The target was the crossover junction endodeoxyribonuclease RuvC from Chloroflexota.

Target sequence: MRILGVDPGTVNLGYGIVNGEEEMHMVDCGAISVSSRVPMEERLRSLYDGLSQIIANHRPSEVAIEDPFIGHNVRSAFAIGRAQAIAILAAANKGLPVHYYSPTRIKQQITGYGQSDKQQVQEMVRIQLGLTELPQPSDAADALAVAICHIQQSRLNRWLTEHGSK

Starting minibinder: QKKSFTAEEVKKERSKFGKKEAKKLLKKLKKKDKSDKHVKIARKILEDLLKSGNYSKFYNYPYIILSVLQ

Predicted complex (target, then binder):
Amino acid sequence: MRILGVDPGTVNLGYGIVNGEEEMHMVDCGAISVSSRVPMEERLRSLYDGLSQIIANHRPSEVAIEDPFIGHNVRSAFAIGRAQAIAILAAANKGLPVHYYSPTRIKQQITGYGQSDKQQVQEMVRIQLGLTELPQPSDAADALAVAICHIQQSRLNRWLTEHGSK
Amino acid sequence: QKKSFTAEEVKKERSKFGKKEAKKLLKKLKKKDKSDKHVKIARKILEDLLKSGNYSKFYNYPYIILSVLQ
């Protein structure tokens, strides 16, 4: 399986692509960056076009997206939700299944602790993917963590189907 | 500044970390309900990894760890 992980944002949207067959291998990672001075409708179009190109280039089988955190800043929550909607639409236009993971779930999956800091998560992403350097930018590392989380959930689901009937 | 690693260093690092985590989690599982289905599955996987020495496969089963720790 090949998973596209997404860390949504309208200024920086992180993406990471991981092959999850026997061992996990990073295919690519990065961020789509759009100036906050660009009107929202143009930012969303750029995010959509960029994600559509990434999907076309790498042909992932599934998309995993971080579940948005709605905080007290209403404007920030809407921007994240809009970026997530664009990622969902891009996946849907290619007929790809979409899966959602909370930040706490991702941290727990990657480090074993739901309250891990970002540096701990990023170092474990490097180790688990066998990378010689930390993924850059940090949004790309966060997106890779989402993809890893989904691969591991998928492996567990398969394992339980094969061994879990009692 | 930030240090890069060789491919061989990364491979050894993954194996070493996988071994340490497998032993740590097996110890934690001893404190869990041994009759629990997920505890039994997790113990078998970790014991098989320790017996085989193939710790690169540790990263195939991290959800089992989360199931037991929750």

All structures and outcomes here were computed, and none was measured.

The first mutant, E13D in the binder's first helix, was predicted to bind worse than the starting design. E13 had formed a salt bridge with target R126 and rested against I127, close to the like-charged E123. The mutant could not be placed reliably, but aspartate keeps the charge with a shorter reach, which may have strained the salt bridge.

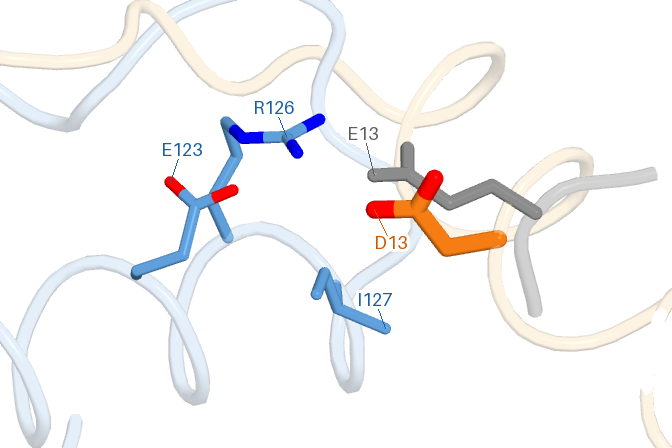
Binder E13D overlaid on the earlier pose, with the old side chain gray, the new one orange, and target E123, R126 and I127 blue. In every panel, a dashed line is a polar contact in that particular model; the text goes by what most predictions agree on, which may be fewer bonds.

V10L, on the same helix, weakened the modelled interaction and was dropped. V10 had sat against the target loop at G130 and T132. The mutant's binding mode was uncertain, though leucine may have been too bulky so near that loop.

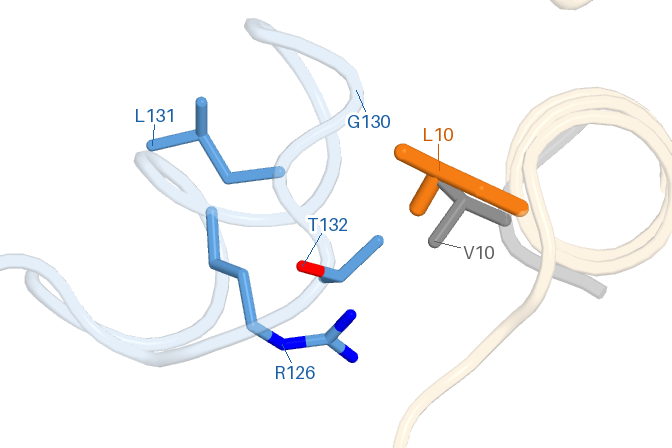
Binder V10L overlaid on the earlier pose, beside target R126, G130, L131 and T132.

Combining N60W and I64E in the third helix was computed to be unfavorable. Binder N60 had hydrogen-bonded to target R155 and the backbone of E22, while binder I64 only grazed target L156 and W159. No dependable pose emerged. Losing the amide or putting a charge near hydrophobic residues could each have contributed.

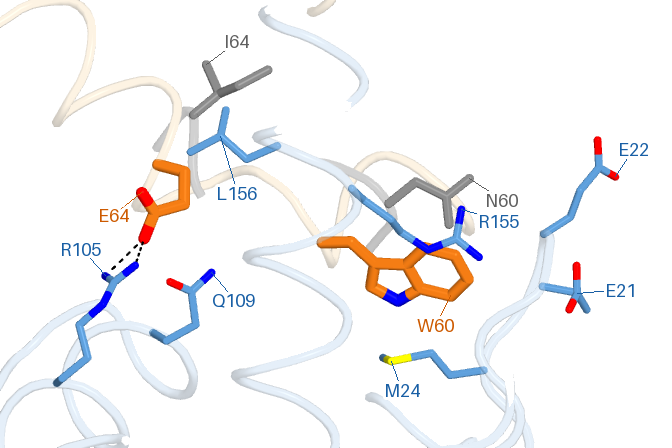
Binder N60W and I64E, with target residues including E22, Q109, R155 and L156.

The mutant carrying V10A and N60E was less likely to bind, by the model, and was set aside. It trimmed the side chain facing target G130 and T132 and replaced the amide bonded to target E22 and R155. Its new contacts were unresolved, but a glutamate side chain cannot donate a hydrogen bond to the E22 backbone, which was one possible cost.

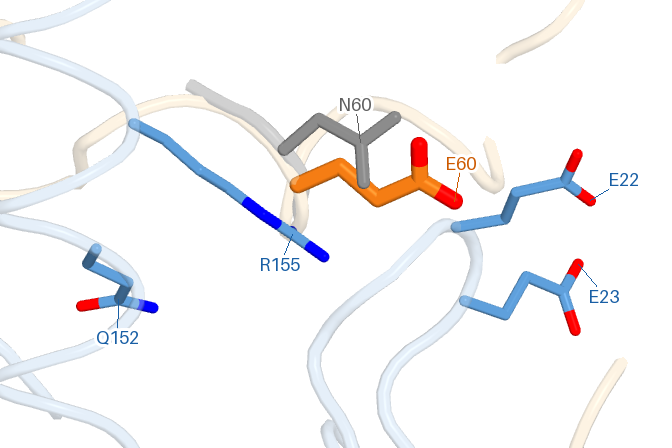
Binder N60E with target E22, E23, Q152 and R155.

With K24I in the first helix, predicted binding was weaker, leaving the starting design as the running best. K24 had only brushed target Y113, and the mutant had no trustworthy placement, so the contacts did not explain the result.

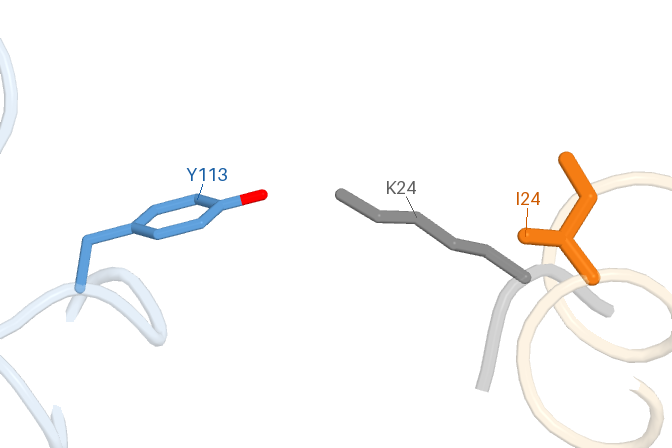
Binder K24I overlaid on the earlier pose, near target Y113.

Pairing V10A with Y59W made the modelled interaction far stronger, and this mutant became the running best. Binder A10 kept valine's contacts with target G130 and T132. In the third helix, Y59 had lain against target I127 and Q128, whereas W59 lay against M124 and Q128. Its backbone kept a hydrogen bond to target Q152 and added one to R155. Binder F17 also gained contact with target I127 as binder R14 lost it. The larger indole plausibly filled this surface better, although neither substitution was tested alone.

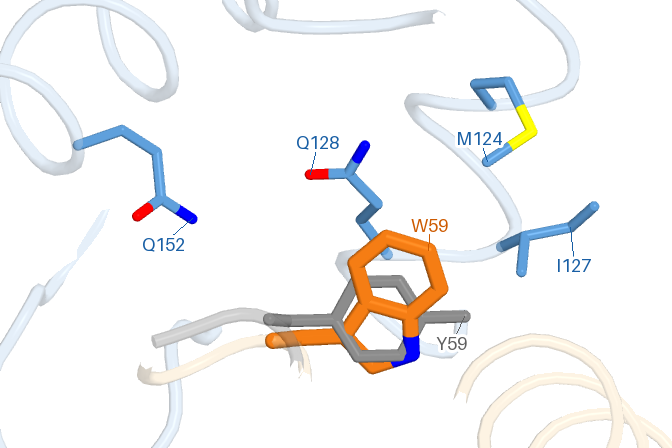
Binder Y59W with target M124, I127, Q128 and Q152.

The mutant with T6L and R14H was predicted to bind far worse than the new running best. T6, in the binder's opening loop, had hardly met target T132, but R14 in the first helix had made a salt bridge with target E23 and a hydrogen bond to the Q128 backbone. The pose became uncertain. A shorter, mostly neutral histidine probably could not replace arginine, though T6L may have shared the blame.

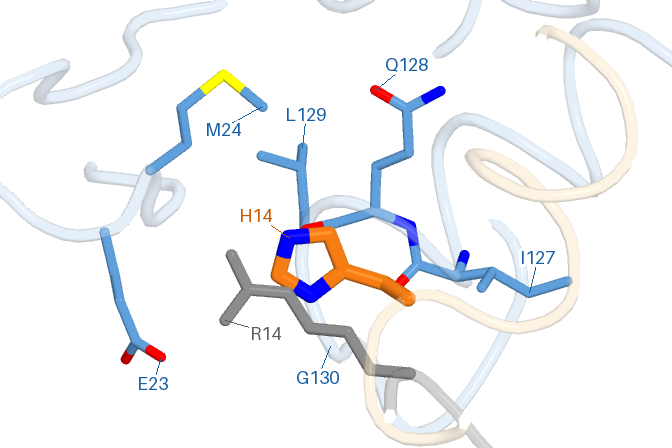
Binder R14H overlaid on the earlier pose, near target E23, M24 and I127 through G130.

R14F together with I45W was computed to be strongly unfavorable and was discarded. Phenylalanine offered neither a charge for target E23 nor a side-chain donor for the Q128 backbone. I45, in the binder's second helix, had only skimmed target W159. Without a credible pose, any effect of added bulk there could not be separated from the loss of arginine.

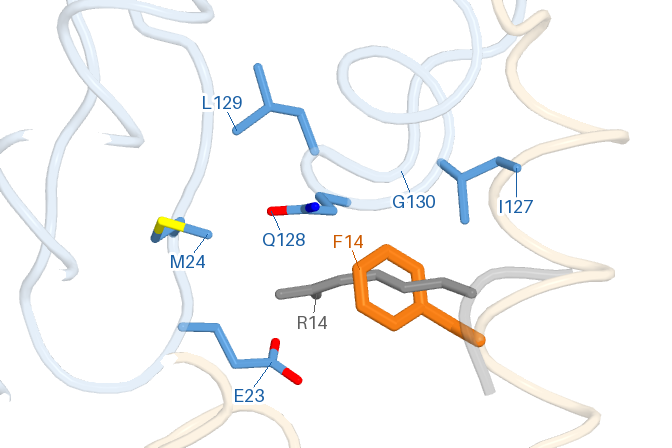
Binder R14F overlaid on the earlier pose, near target E23, M24 and I127 through G130.

E13L and F17L, both in the first helix, left the design far less likely to bind, by the model. Both original residues had touched target I127, and binder E13 had paired with target R126. The mutant's contacts were unclear. Losing that salt bridge, the aromatic ring or both may have outweighed any relief of repulsion from target E123.

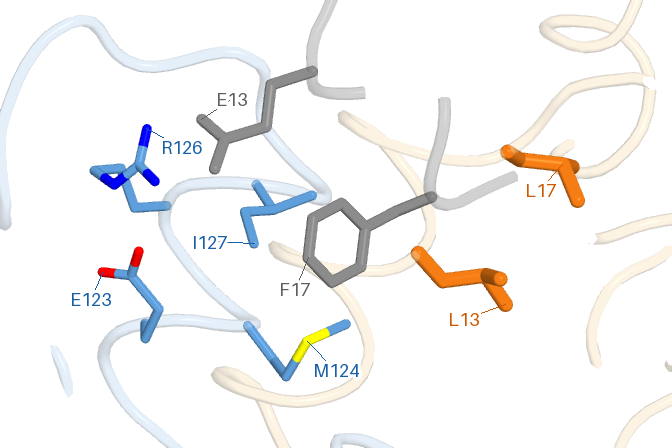
Binder E13L and F17L overlaid on the earlier pose, with target E123, M124, R126 and I127.

K3L, in the opening loop, was predicted to bind much more weakly and was not kept. K3 had made only glancing contact with target T132, E133 and L134, and the mutant could not be positioned with confidence. Those contacts did not account for so large an effect.

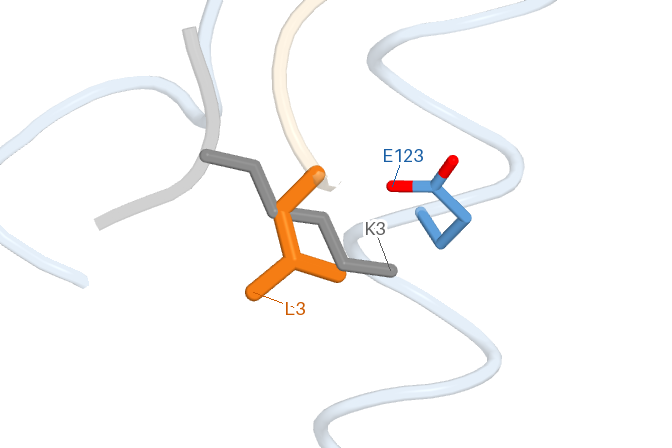
Binder K3L with target E123.

I64F in the third helix left predicted binding about the same, so the running best stood. Either side chain rested on target L156. Elsewhere, binder Y63 gained contact with target T111 and G112, while binder K37, H38 and W59 lost contacts with target H163, W159 and R155, respectively. The gains and losses may have cancelled.

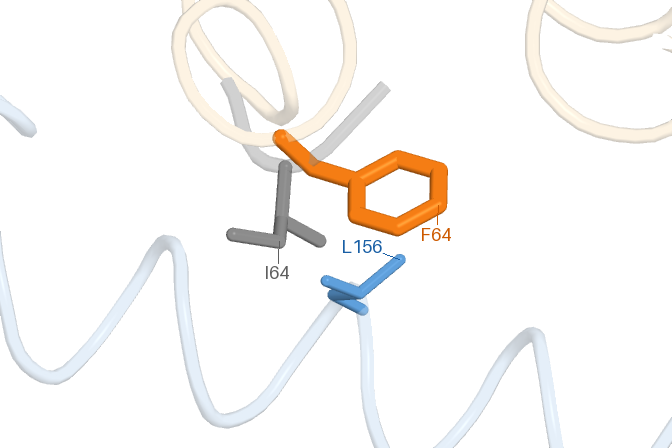
Binder I64F with target L156.

The modelled interaction became far weaker with N60D and Y63T, both in the third helix, and neither was retained. Binder position 60 exchanged a backbone hydrogen bond to target R155 for packing and a salt bridge. Binder T63 kept tyrosine's contact with target Q109, added a hydrogen bond to it and touched L156, while binder W59 lost its backbone bond to target R155. These contacts did not readily explain the drop, though the missing ring or an acid near target E22 might have mattered.

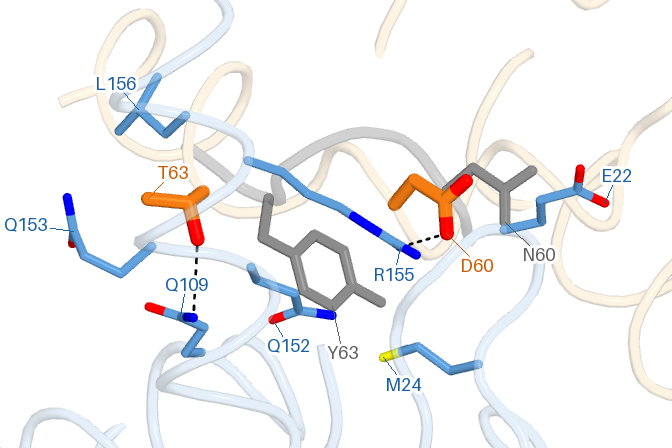
Binder Y63T and N60D, with target residues including E22, Q109, R155 and L156.

The mutant combining I45D and N60Q was predicted to bind more tightly, and both substitutions were carried forward. Binder D45, like isoleucine before it, scarcely reached target W159. Binder Q60 lay against target E22, whereas N60 had made a backbone hydrogen bond to target R155. A longer neutral amide may have suited this partly acidic patch, but its contribution was not isolated.

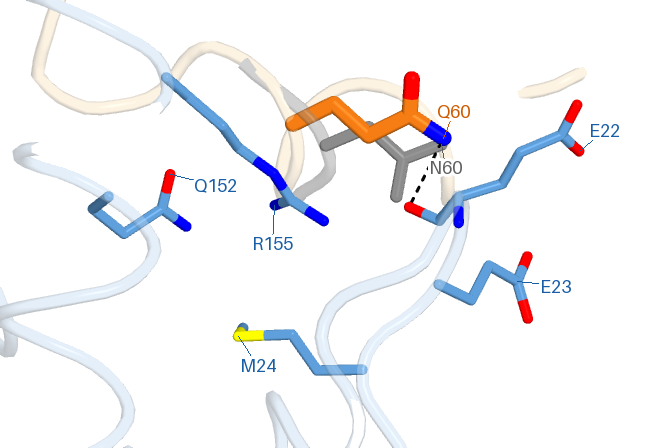
Binder N60Q with target E22, E23, M24, Q152 and R155.

P62W in the third helix was computed to be favorable and joined the running best. Proline had made only marginal contact with target Q152. Tryptophan hydrogen-bonded to the backbone of target Q109 and covered T111 and G112, suggesting that both its broad ring and its NH were useful. Binder Y63 gained contact with target Q153 and L156, and binder R14 bonded to the backbone of target M24. Binder W59, however, lost its backbone bonds to target Q152 and R155.

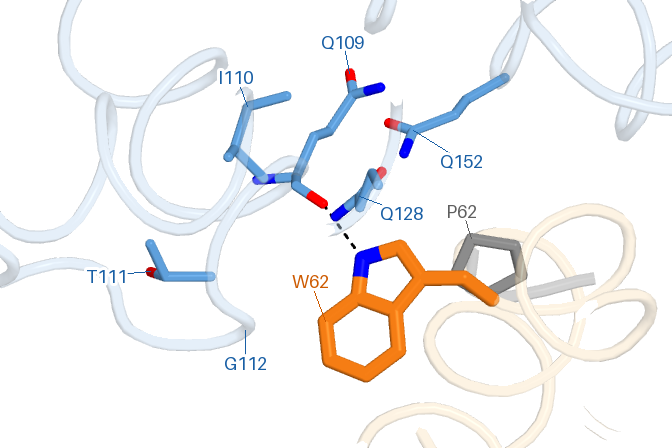
Binder P62W with target Q109 through G112, Q128 and Q152.

R14K with Y63L was about as likely to bind as the running best, by the model, and was not adopted. Binder K14 kept the hydrogen bond to the target Q128 backbone, and traded contacts with target M24 and L129 for an E23 salt bridge and packing against I127 and G130. Binder L63 met target Q109, Q152, Q153 and L156, just as tyrosine had. Both replacements apparently preserved the useful chemistry.

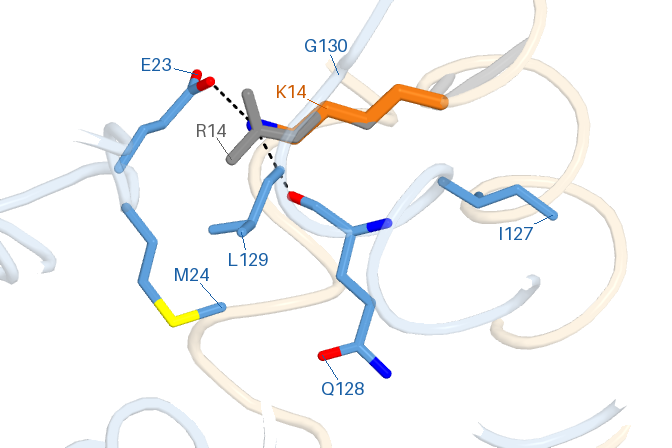
Binder R14K with target E23, M24 and I127 through G130.

H38L in the second helix made no appreciable difference to the modelled interaction, and histidine stayed. Leucine kept the contact with target W159, lost the hydrogen bond to the G164 backbone and gained contact with H163, seemingly an even exchange.

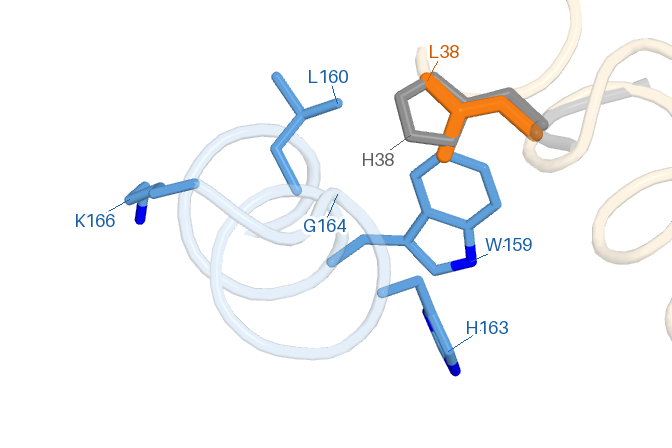
Binder H38L with target W159, L160, H163, G164 and K166.

The best design overall carried V10A, I45D, Y59W, N60Q and P62W. It was predicted to bind far better than the starting design, with a confidently modelled interface.

Final sequence: QKKSFTAEEAKKERSKFGKKEAKKLLKKLKKKDKSDKHVKIARKDLEDLLKSGNYSKFWQYWYIILSVLQ

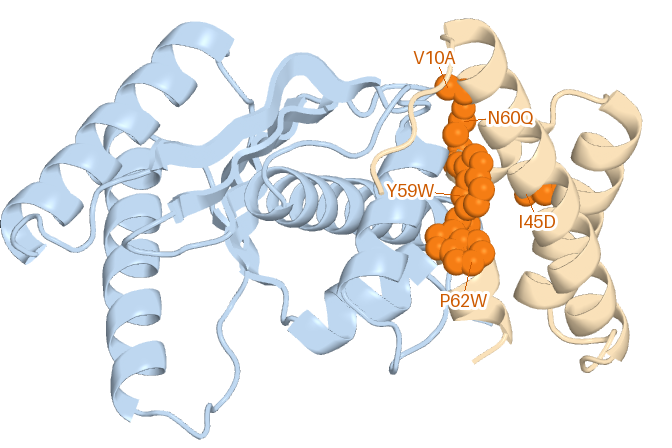
The final complex, with the target pale blue, the binder pale orange and side chains that differ from the start as orange spheres.

The predictions favored large hydrophobic side chains along the binder's third helix: W59 against target M124 and Q128, W62 against target T111 and G112, and Y63 against target Q109, Q152, Q153 and L156. Of the retained substitutions, only P62W was tested alone. Leucine appeared acceptable at binder position 63, as did isoleucine or phenylalanine at 64. A neutral amide seemed to suit position 60, between target E22 and R155. Binder H38, I41, I64 and V68 surrounded target W159, with leucine tolerated at 38.

Toward the binder's N terminus, the favored design had F5 against target R126 and T132, a small residue at 10, glutamate at 13 reaching target R126, and F17 on target I127. Binder position 14 appeared to need a long, positive side chain able to bond to the target Q128 backbone. The predictions argued against aspartate at 13, leucine at 10, and the hydrophobic replacements tried for binder K3 and K24. With less certainty, because they came in pairs, they also disfavored histidine or phenylalanine at 14, an acid or tryptophan at 60, and threonine at 63.